The target is DUF6471 domain-containing protein, from Pseudomonadota: MITQPDWTERASRYLKAELKRQGVTYDDLAARLNAIGFQETKASISNKISRGAFTAAFFLAALHVAGAQVVRIDDA

The starting binder is an antibody Fv, a VH and a VL, each numbered sequentially along the chain shown: VH: QVQLVQSGAEVKKPGASVKVSCKASGYIFINFLHHWVRQAPGQRPEWMGWIYPRYDKAKYSQKFQDRVNLTRDTSASTVFMELINLRFEDTAIYYCIRGGYKLPWGQGTLVTVSS VL: EIVLTQSPLSLPVTLGQPASISCRSSQDLEDAEGNIDLNWFQQRPGQSPRRLIYKASNRDSGVPDRFSGSGSGTDFTLRISRVEAEDIGVYYCMQKDNGPMTFGQGTRLEIK

Backbone model:
């Protein structure tokens, strides 16, 4: 039985893997997100990814500015 | 292959302006921040700002914000750095750098300010 | 504003001997996941800077294994196990994790 903590860890791993694939560091991600109206720092992004408790809006926006076009749930 | 190719060396008089181009290839241009850094003779490199071509947004170093304008031409995959009211101390090599993990550098553009 | 302070600023060495360069950051560069965005650059006379080390300890592609980086928190070290003539130049540490890129003052490595 998969629990909510397991899904937060999956989301964190998915986002980390995509950022690595796209060659995006956390400071770079913060700058990209802030260009579209977020208020992030390297530290705030690191905390959110470490906890895996970020919003769906943050997750989708981060993937978008990183250059992801598709989210594959089976890969999470 | 990721490449950043900058425009050629320039010689300018004090009070003039210079616009350096940096043409990108080998990646999706609009997805990356592009930084500008300069290095005066015998000095450490110093950051001037970045531009995010997708949204035409720029951030500037406080030192340069009144004299630097960063722009882009998305159809040509090119970013530009314009520095106005040139002084002798602006003599430096100017570099563009693509942001992200790898941080590839352009080859540099020597700008010499002399009377 | 993160300040990087290098020592020594001038480093004369004998060919074939080791060299060690320190970089101290005004702020901890380690994030909550242990990632460190500290880079080392080499600038040979008349050339553009070349990255040697990223994430404090990883050699960039094509960098000889005599170059190594170490450190955590605020204290970082670049080591050259055996200095060669082609290593003459200025070495910079660099970080970018608070927006603006900042560089150390540089360490000029010379053969004595």
């Amino acid at each position: 039985m998969i629990t909510q903590p397991d899904w937060t860890e999956r989301a964190s791993r998915y986002l980390k893997a995509e950022l690595k694939r796209q060659g995006v560091t956390y400071d770079d991600l913060a700058a990209r997100l802030n260009a579209i109206g977020f208020q992030e720092t390297k530290a705030s992004i690191s905390n959110k990814i470490s906890r895996g408790a970020f919003t769906a809006a943050f997750f989708l926006a981060a993937l978008h500015v990183a250059g992801a076009q598709v989210v594959r749930i089976d890969d999470a | 292959q990721v490449q950043l190719v900058q425009s050629g060396a320039e010689v300018k008089k004090p009070g003039a302006s210079v616009k350096v181009s940096c043409k990108a290839s080998g990646y999706i241009f609009i997805n990356f921040l592009h930084h500008w850094v300069r290095q005066a003779p015998g000095q450490r490199p110093e950051w001037m700002g970045w531009i995010y071509p997708r949204y035409d947004k720029a951030k500037y170093s406080q030192k340069f914000q009144d004299r630097v304008n960063l722009t882009r031409d998305t159809s040509a995959s090119t970013v530009f750095m314009e520095l106005i009211n040139l002084r002798f101390e602006d003599t430096a090599i100017y570099y563009c750098i693509r942001g992200g993990y790898k941080l590839p550098w352009g080859q540099g553009t020597l700008v010499t300010v002399s009377s | 504003e993160i300040v990087l302070t290098q020592s020594p600023l001038s480093l004369p060495v004998t060919l074939g001997q080791p060299a060690s360069i320190s970089c101290r950051s005004s702020q901890d560069l380690e994030d909550a996941e242990g990632n460190i965005d500290l880079n080392w650059f080499q600038q040979r006379p008349g050339q553009s800077p070349r990255r040697l080390i990223y994430k404090a300890s990883n050699r960039d592609s094509g960098v000889p294994d005599r170059f190594s980086g170490s450190g955590s928190g605020t204290d970082f070290t670049l080591r050259i196990s055996r200095v060669e003539a082609e290593d003459i130049g200025v070495y910079y540490c660099m970080q970018k994790d608070n927006g603006p890129m900042t560089f150390g003052q540089g360490t000029r490595l010379e053969i004595k």

Every structure and outcome below is computed, with binding judged by how a model scores the interface, and none of it is measured.

## Variant 1: VH 55, VH 101 and VL 37

Shown here is the binder carrying Y to N at position 55 and Y to M at position 101 in VH, with D to L at position 37 in VL, which is predicted to fall far short of the starting design in binding the target. The starting design therefore remains the working design.

In that design, VH Y55 in CDR-H2 packs against the target's I36 and hydrogen-bonds to its H64. VH Y101 in CDR-H3 packs on G23 and T25, and its backbone pairs with the backbone of G23. VL D37 in CDR-L1 lies near the target's D27, a like charge. The model finds no reliable placement for any of the three new residues. Losing two aromatic rings may hurt, but the changes came together, so none can be singled out.

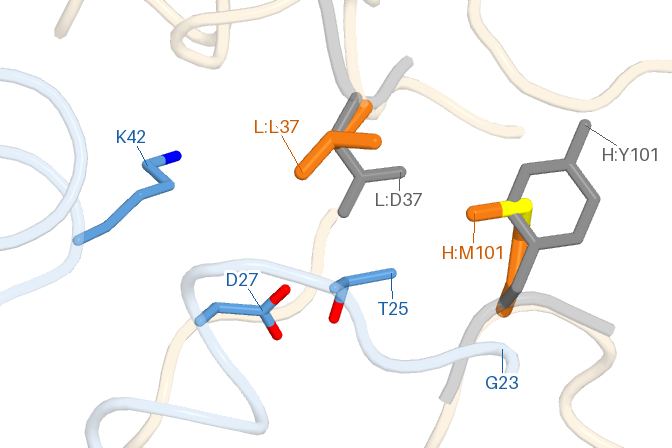
VH Y to M at position 101 and VL D to L at position 37, with the old side chains in gray, the new ones in orange and the target's G23, T25, D27 and K42 in blue. In every panel, a dashed line is a polar contact in that particular model; the text goes by what most predictions agree on, which may be fewer bonds.

## Variant 2: VH 101 and VL 96

The variant with Y to H at position 101 in VH and K to F at position 96 in VL has an estimated affinity higher than that of the working design. Both changes are carried forward.

VH H101 keeps the backbone pairing with the target's G23 and still packs on that residue, but gives up the contact with T25. VL K96, in CDR-L3, had a salt bridge with the target's D27 and a hydrogen bond to T25. F96 has neither, and only grazes D27. On contacts alone this looks like a loss, so they don't explain the predicted gain, nor can it be assigned to either change.

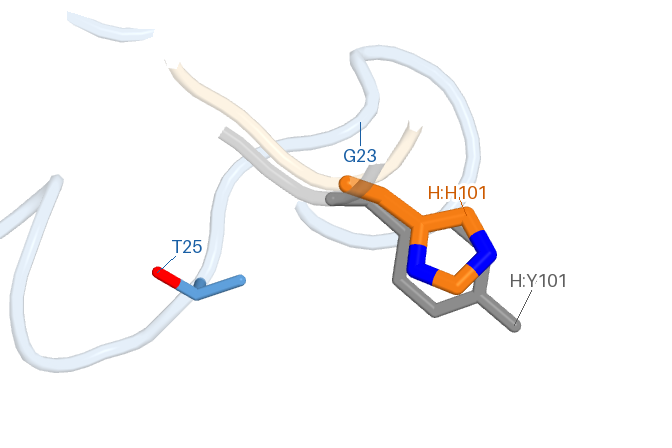
VH Y to H at position 101, beside the target's G23 and T25.

## Variant 3: VH 101

Once H to S at position 101 is in VH, affinity is predicted to be higher. S101 joins the working design.

This change stands alone, so the effect belongs to it. S101 keeps what H101 had: the backbone pairing with the target's G23 and packing on the same residue. The new contacts appear in VL, where D31 packs on K42, A32 packs on N47, and the backbone of N35 hydrogen-bonds to K42. A plausible reading is that the smaller side chain lets the whole binder settle more closely, since the essential contact here comes from the backbone.

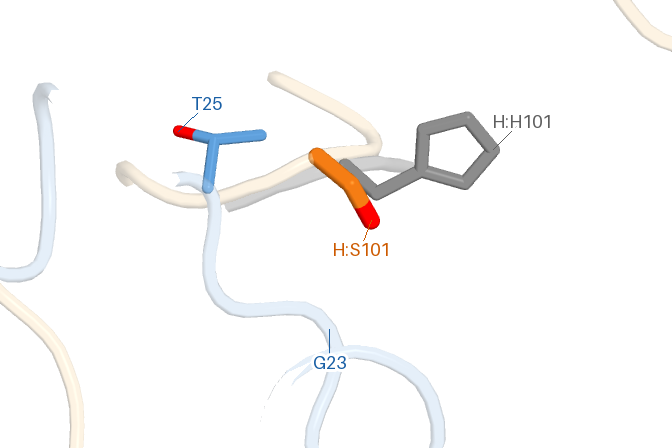
VH H to S at position 101, beside the target's G23 and T25.

## Variant 4: VH 33 and VL 29

Shown here is the binder carrying L to M at position 33 in VH and L to F at position 29 in VL, which is expected to bind far less well than the working design. Neither change is kept.

VH L33, in CDR-H1, packs on the target's A31 and R32. VL L29, in CDR-L1, contributes through its backbone, which hydrogen-bonds to K42. With M33 and F29 the model settles on no dependable pose. All four side chains are greasy, so polarity is not the obvious culprit. Shape or size may be, but the pair can't be separated.

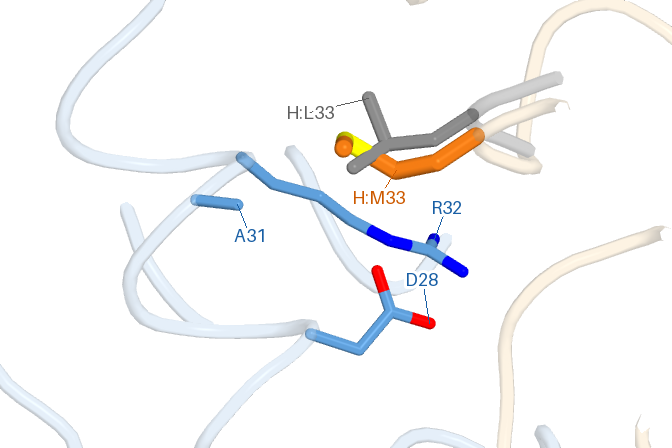
VH L to M at position 33, beside the target's D28, A31 and R32.

## Variant 5: VH 100

The variant with G to R at position 100 in VH has an estimated affinity far lower than that of the working design, which stays as it was.

G100 sits in CDR-H3, where its backbone hydrogen-bonds to the target's D28. R100 has no trustworthy placement. R might seem a natural partner for an acidic residue such as D28, but G has no side chain at all, and the likely problem is finding room for a long one where the loop comes so close to the target.

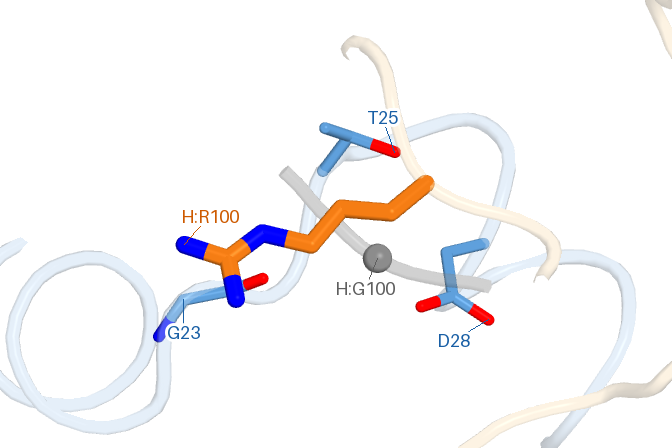
VH G to R at position 100, beside the target's G23, T25 and D28.

## Variant 6: VL 29

Once L to D at position 29 is in VL, affinity is predicted to be higher. D29 is carried forward.

L29 offered the target's K42 only a backbone hydrogen bond. D29 packs on K42 and forms a salt bridge with it, and opposite charges are the likely reason for the gain. Other contacts shift too. VH K57 now packs on A35, and the backbones of VL F96 and N98 hydrogen-bond to K42 and D27. In exchange, VH W50 loses its packing on A35, and VL D31 loses its contacts with K42 and S46.

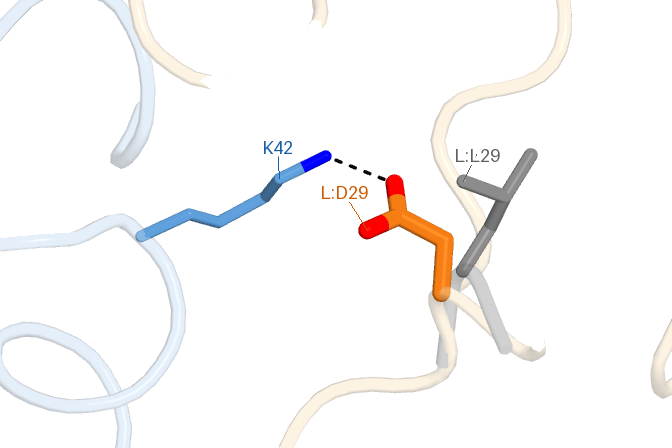
VL L to D at position 29, beside the target's K42.

## Variant 7: VH 54, VL 33 and VL 100

Shown here is the binder carrying R to K at position 54 in VH, with E to D at position 33 and P to T at position 100 in VL, which is predicted to outperform the working design. All three changes are kept.

The clearest difference is at VL 33, in CDR-L1. E33 had a salt bridge with the target's K16; the shorter D33 keeps it and adds a hydrogen bond to Y26. VH 54, in CDR-H2, only brushes H64 before and after, and VL 100, in CDR-L3, has no lasting contact either way. Elsewhere, VH Y52 gains a hydrogen bond to the backbone of V65, while VL N98 loses its contacts with T41 and K42. D33 may be helping, but the three changes are not separated.

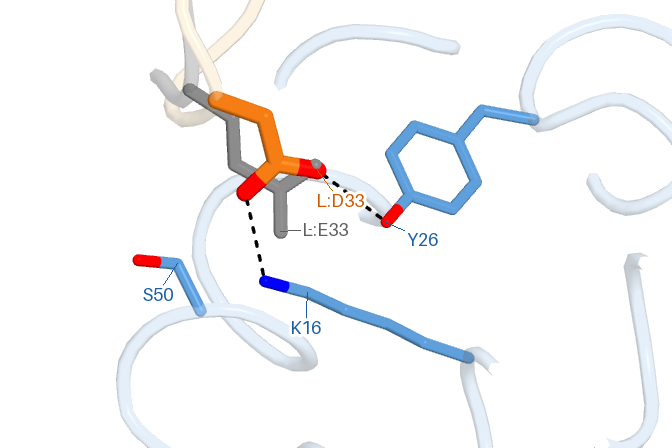
VL E to D at position 33, beside the target's K16, Y26 and S50.

## Variant 8: VH 100

The variant with G to R at position 100 in VH, now placed in the updated working design, has an estimated affinity far lower than that design's. G100 stays.

This time the model does place R100. Its side chain hydrogen-bonds to the backbone of the target's Q22 and A66 and packs on Q22, G23 and V24, but the backbone hydrogen bond to D28 is gone. R100 also lies near the target's R32, and this clash of like charges probably contributes. In VL, D37 loses its salt bridge with K42. More contacts do not make a better predicted binder.

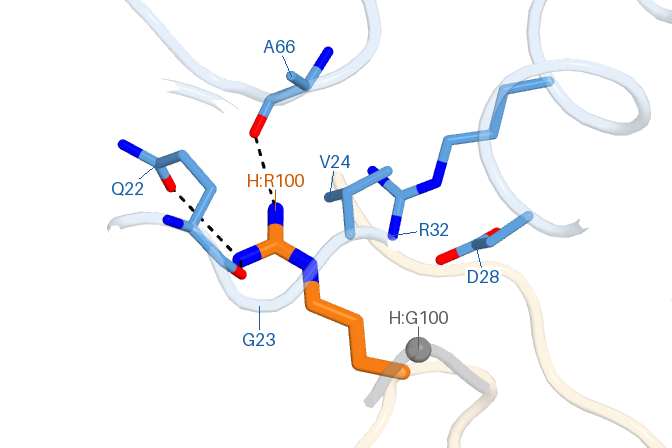
VH G to R at position 100, beside the target's Q22, G23, V24, D28, R32 and A66.

## Variant 9: VL 37

Once D to A at position 37 is in VL, affinity is predicted to be lower. The working design keeps D37.

By this stage D37 forms a salt bridge with the target's K42. A37 scarcely reaches that residue, and VL D31 also stops packing on Y26. Because the change is made alone, the result is informative: the likely cost is the lost negative charge facing a positive one.

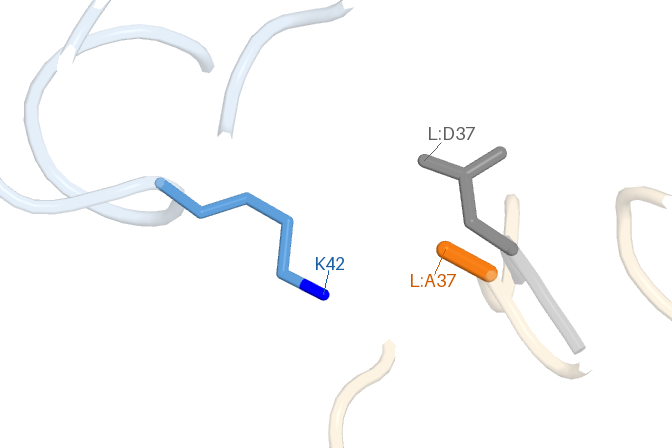
VL D to A at position 37, beside the target's K42.

## Variant 10: VH 55, VL 37 and VL 99

Shown here is the binder carrying Y to R at position 55 in VH, with D to Y at position 37 and G to V at position 99 in VL, which is expected to bind far less well than the working design. None of the changes is adopted.

Three contacts are at stake: VH Y55 with the target's I36 and H64, the VL D37 salt bridge with K42, and a hydrogen bond from the backbone of VL G99, in CDR-L3, to D27. The model gives no convincing pose for any replacement. Removing the acid at VL 37 may well contribute, but the shares can't be divided.

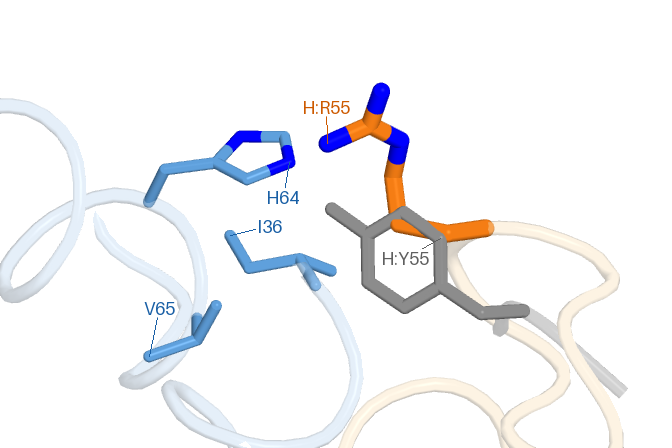
VH Y to R at position 55, beside the target's I36, H64 and V65.

## Variant 11: VL 96 and VL 100

The variant with F to R at position 96 and T to K at position 100, both in VL, has an estimated affinity lower than that of the working design, which is unchanged.

R96 packs on the target's D27, as F96 does, but no salt bridge appears despite the opposite charges. K100 finds no lasting contact, just like T100. The losses lie elsewhere: VL D37 gives up its salt bridge with K42, VL D29 its packing there, and VH Y52 its hydrogen bond to V65. Two added positive charges may disturb the acidic side chains that face K42, though the contacts don't prove it.

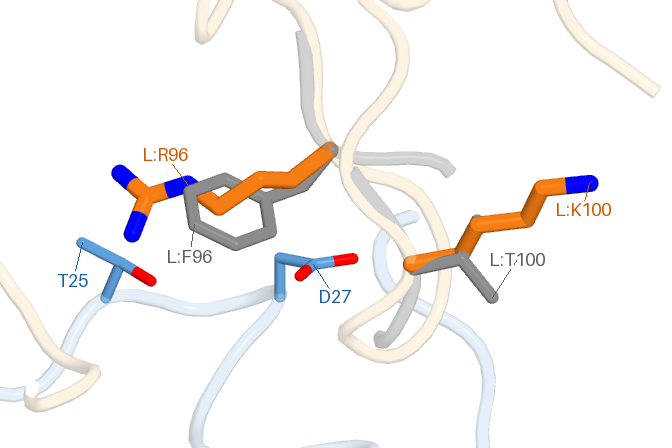
VL F to R at position 96 and T to K at position 100, beside the target's T25 and D27.

## Variant 12: VL 29 and VL 97

Once D to H at position 29 and D to I at position 97 are in VL, affinity is predicted to be far lower. Both positions stay as D.

H29 keeps the backbone hydrogen bond to the target's K42 but loses the packing and the salt bridge, as expected when the negative charge goes. I97, in CDR-L3, packs on D27 and K42, where D97 hardly touched the target; a greasy side chain gains little from charged neighbors. The backbone hydrogen bonds from VL N98 and G99 to D27 vanish as well. The two changes share the result.

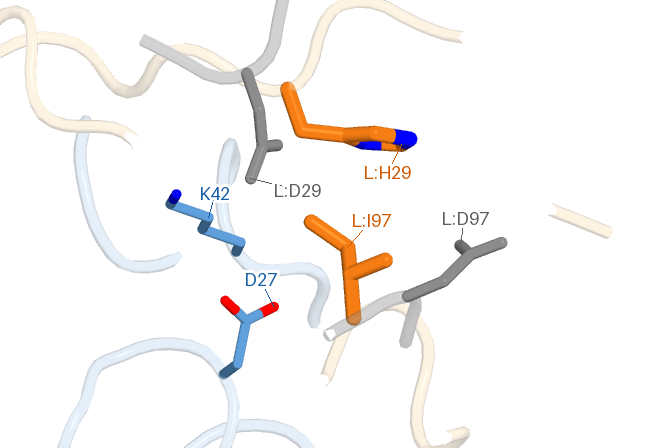
VL D to H at position 29 and D to I at position 97, beside the target's D27 and K42.

## Variant 13: VH 55

Shown here is the binder carrying Y to K at position 55 in VH, which is predicted to bind far less well than the working design. Y55 stays.

K55 packs on the target's H64, but the hydrogen bond to H64 and the packing on I36 are both lost. The likely reason is that a flexible, charged chain can't replace an aromatic ring against a greasy residue like I36. In VL, D31 and D33 also lose their contacts with Y26. Here the change is tested alone, so the drop belongs to it.

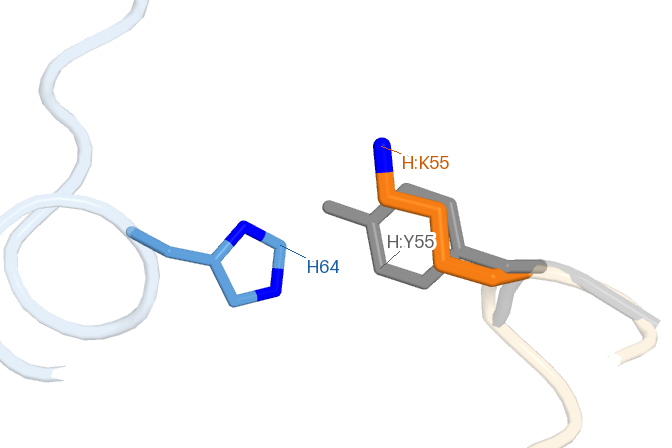
VH Y to K at position 55, beside the target's H64, with the old binder laid onto the new pose.

## Variant 14: VH 33

The variant with L to H at position 33 in VH has an estimated affinity far lower than that of the working design, so L33 is retained.

L33 packs on the target's R32. H33 has no reliable pose, so there are no new contacts to compare. One reasonable inference is that this spot suits the compact, greasy shape of L, which a polar ring doesn't reproduce.

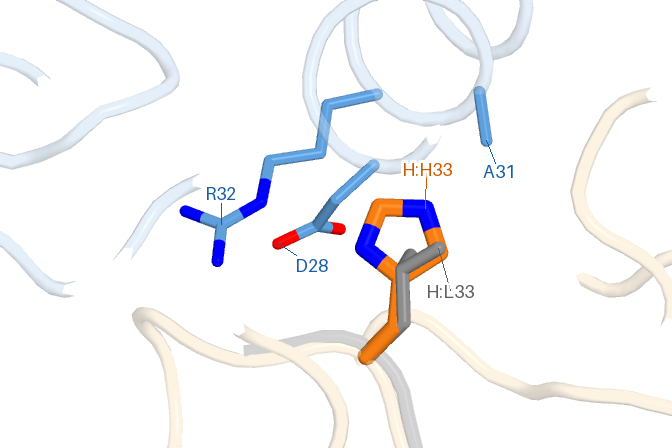
VH L to H at position 33, beside the target's D28, A31 and R32, with the variant laid onto the earlier design's pose.

## Variant 15: VH 31, VH 100 and VL 32

Once N to Q at position 31 and G to P at position 100 are in VH, with A to S at position 32 in VL, affinity is predicted to be far lower. The working design stands.

VH Q31, in CDR-H1, keeps the backbone hydrogen bond to the target's R32 and adds a hydrogen bond to Q22 and packing on G67. VL S32, in CDR-L1, keeps its backbone hydrogen bond to S46 and adds side-chain ones to the same residue. VH P100, however, packs on D28 without the backbone hydrogen bond G100 made. VH Y52 and VL D37 also lose their bonds to V65 and K42. P100 is a plausible weak point, but it isn't isolated.

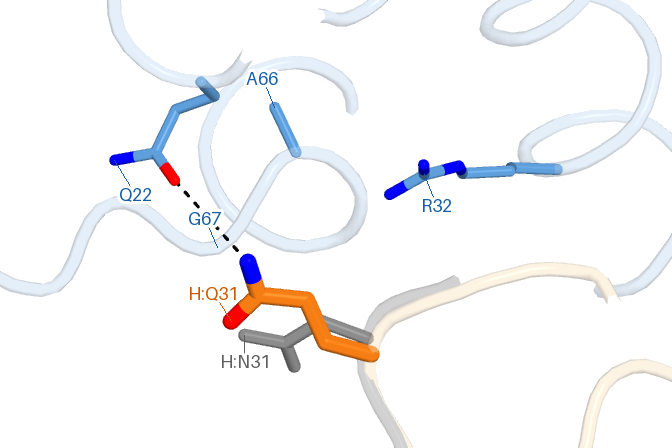
VH N to Q at position 31, beside the target's Q22, R32, A66 and G67.

## The best design

The best design is variant 7, predicted to bind far better than the start. It carries R to K at position 54 and Y to S at position 101 in VH, and L to D at 29, E to D at 33, K to F at 96 and P to T at 100 in VL: VH: QVQLVQSGAEVKKPGASVKVSCKASGYIFINFLHHWVRQAPGQRPEWMGWIYPKYDKAKYSQKFQDRVNLTRDTSASTVFMELINLRFEDTAIYYCIRGGSKLPWGQGTLVTVSS VL: EIVLTQSPLSLPVTLGQPASISCRSSQDDEDADGNIDLNWFQQRPGQSPRRLIYKASNRDSGVPDRFSGSGSGTDFTLRISRVEAEDIGVYYCMQFDNGTMTFGQGTRLEIK

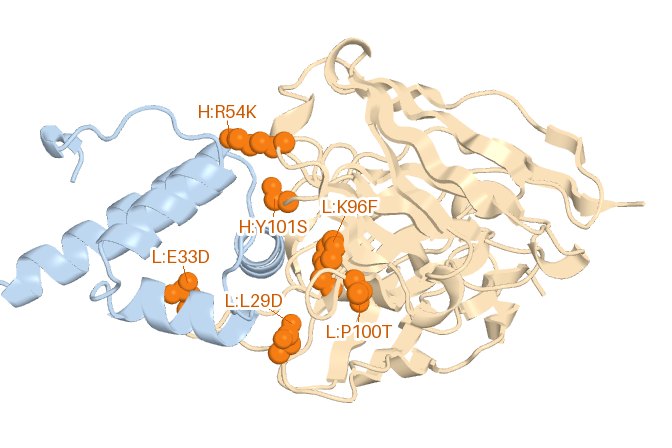
The whole final complex, with the target in pale blue, the binder in pale orange and the side chains that differ from the start as orange spheres.

## What this target wants from a binder

The predictions favor acidic side chains in CDR-L1, facing the target's lysines. D at VL 29 and VL 37 pairs with K42, and single changes support both. D at VL 33 pairs with K16 and also reaches Y26, though its benefit was only seen alongside other changes.

In VH, they favor an aromatic Y at 55, against I36 and H64; K fails there alone, and N and R fail in combinations. L at 33 suits the surface around R32, where H fails alone and M fails with a partner.

CDR-H3 comes very close to the target and seems to want small residues. G at 100 lets the backbone bond to D28; R fails there twice, and P fails in a combination. At 101, S is preferred to H, while the backbone holds G23.

At VL 96, F appears to serve better than K or R, despite the nearby D27, but each comparison there included a second change.

What to avoid, then, is bulk at VH 100, positive charge near R32, and the loss of the acids facing K42. Extra contacts are no guarantee either, as several variants gained some and were still predicted to bind less well.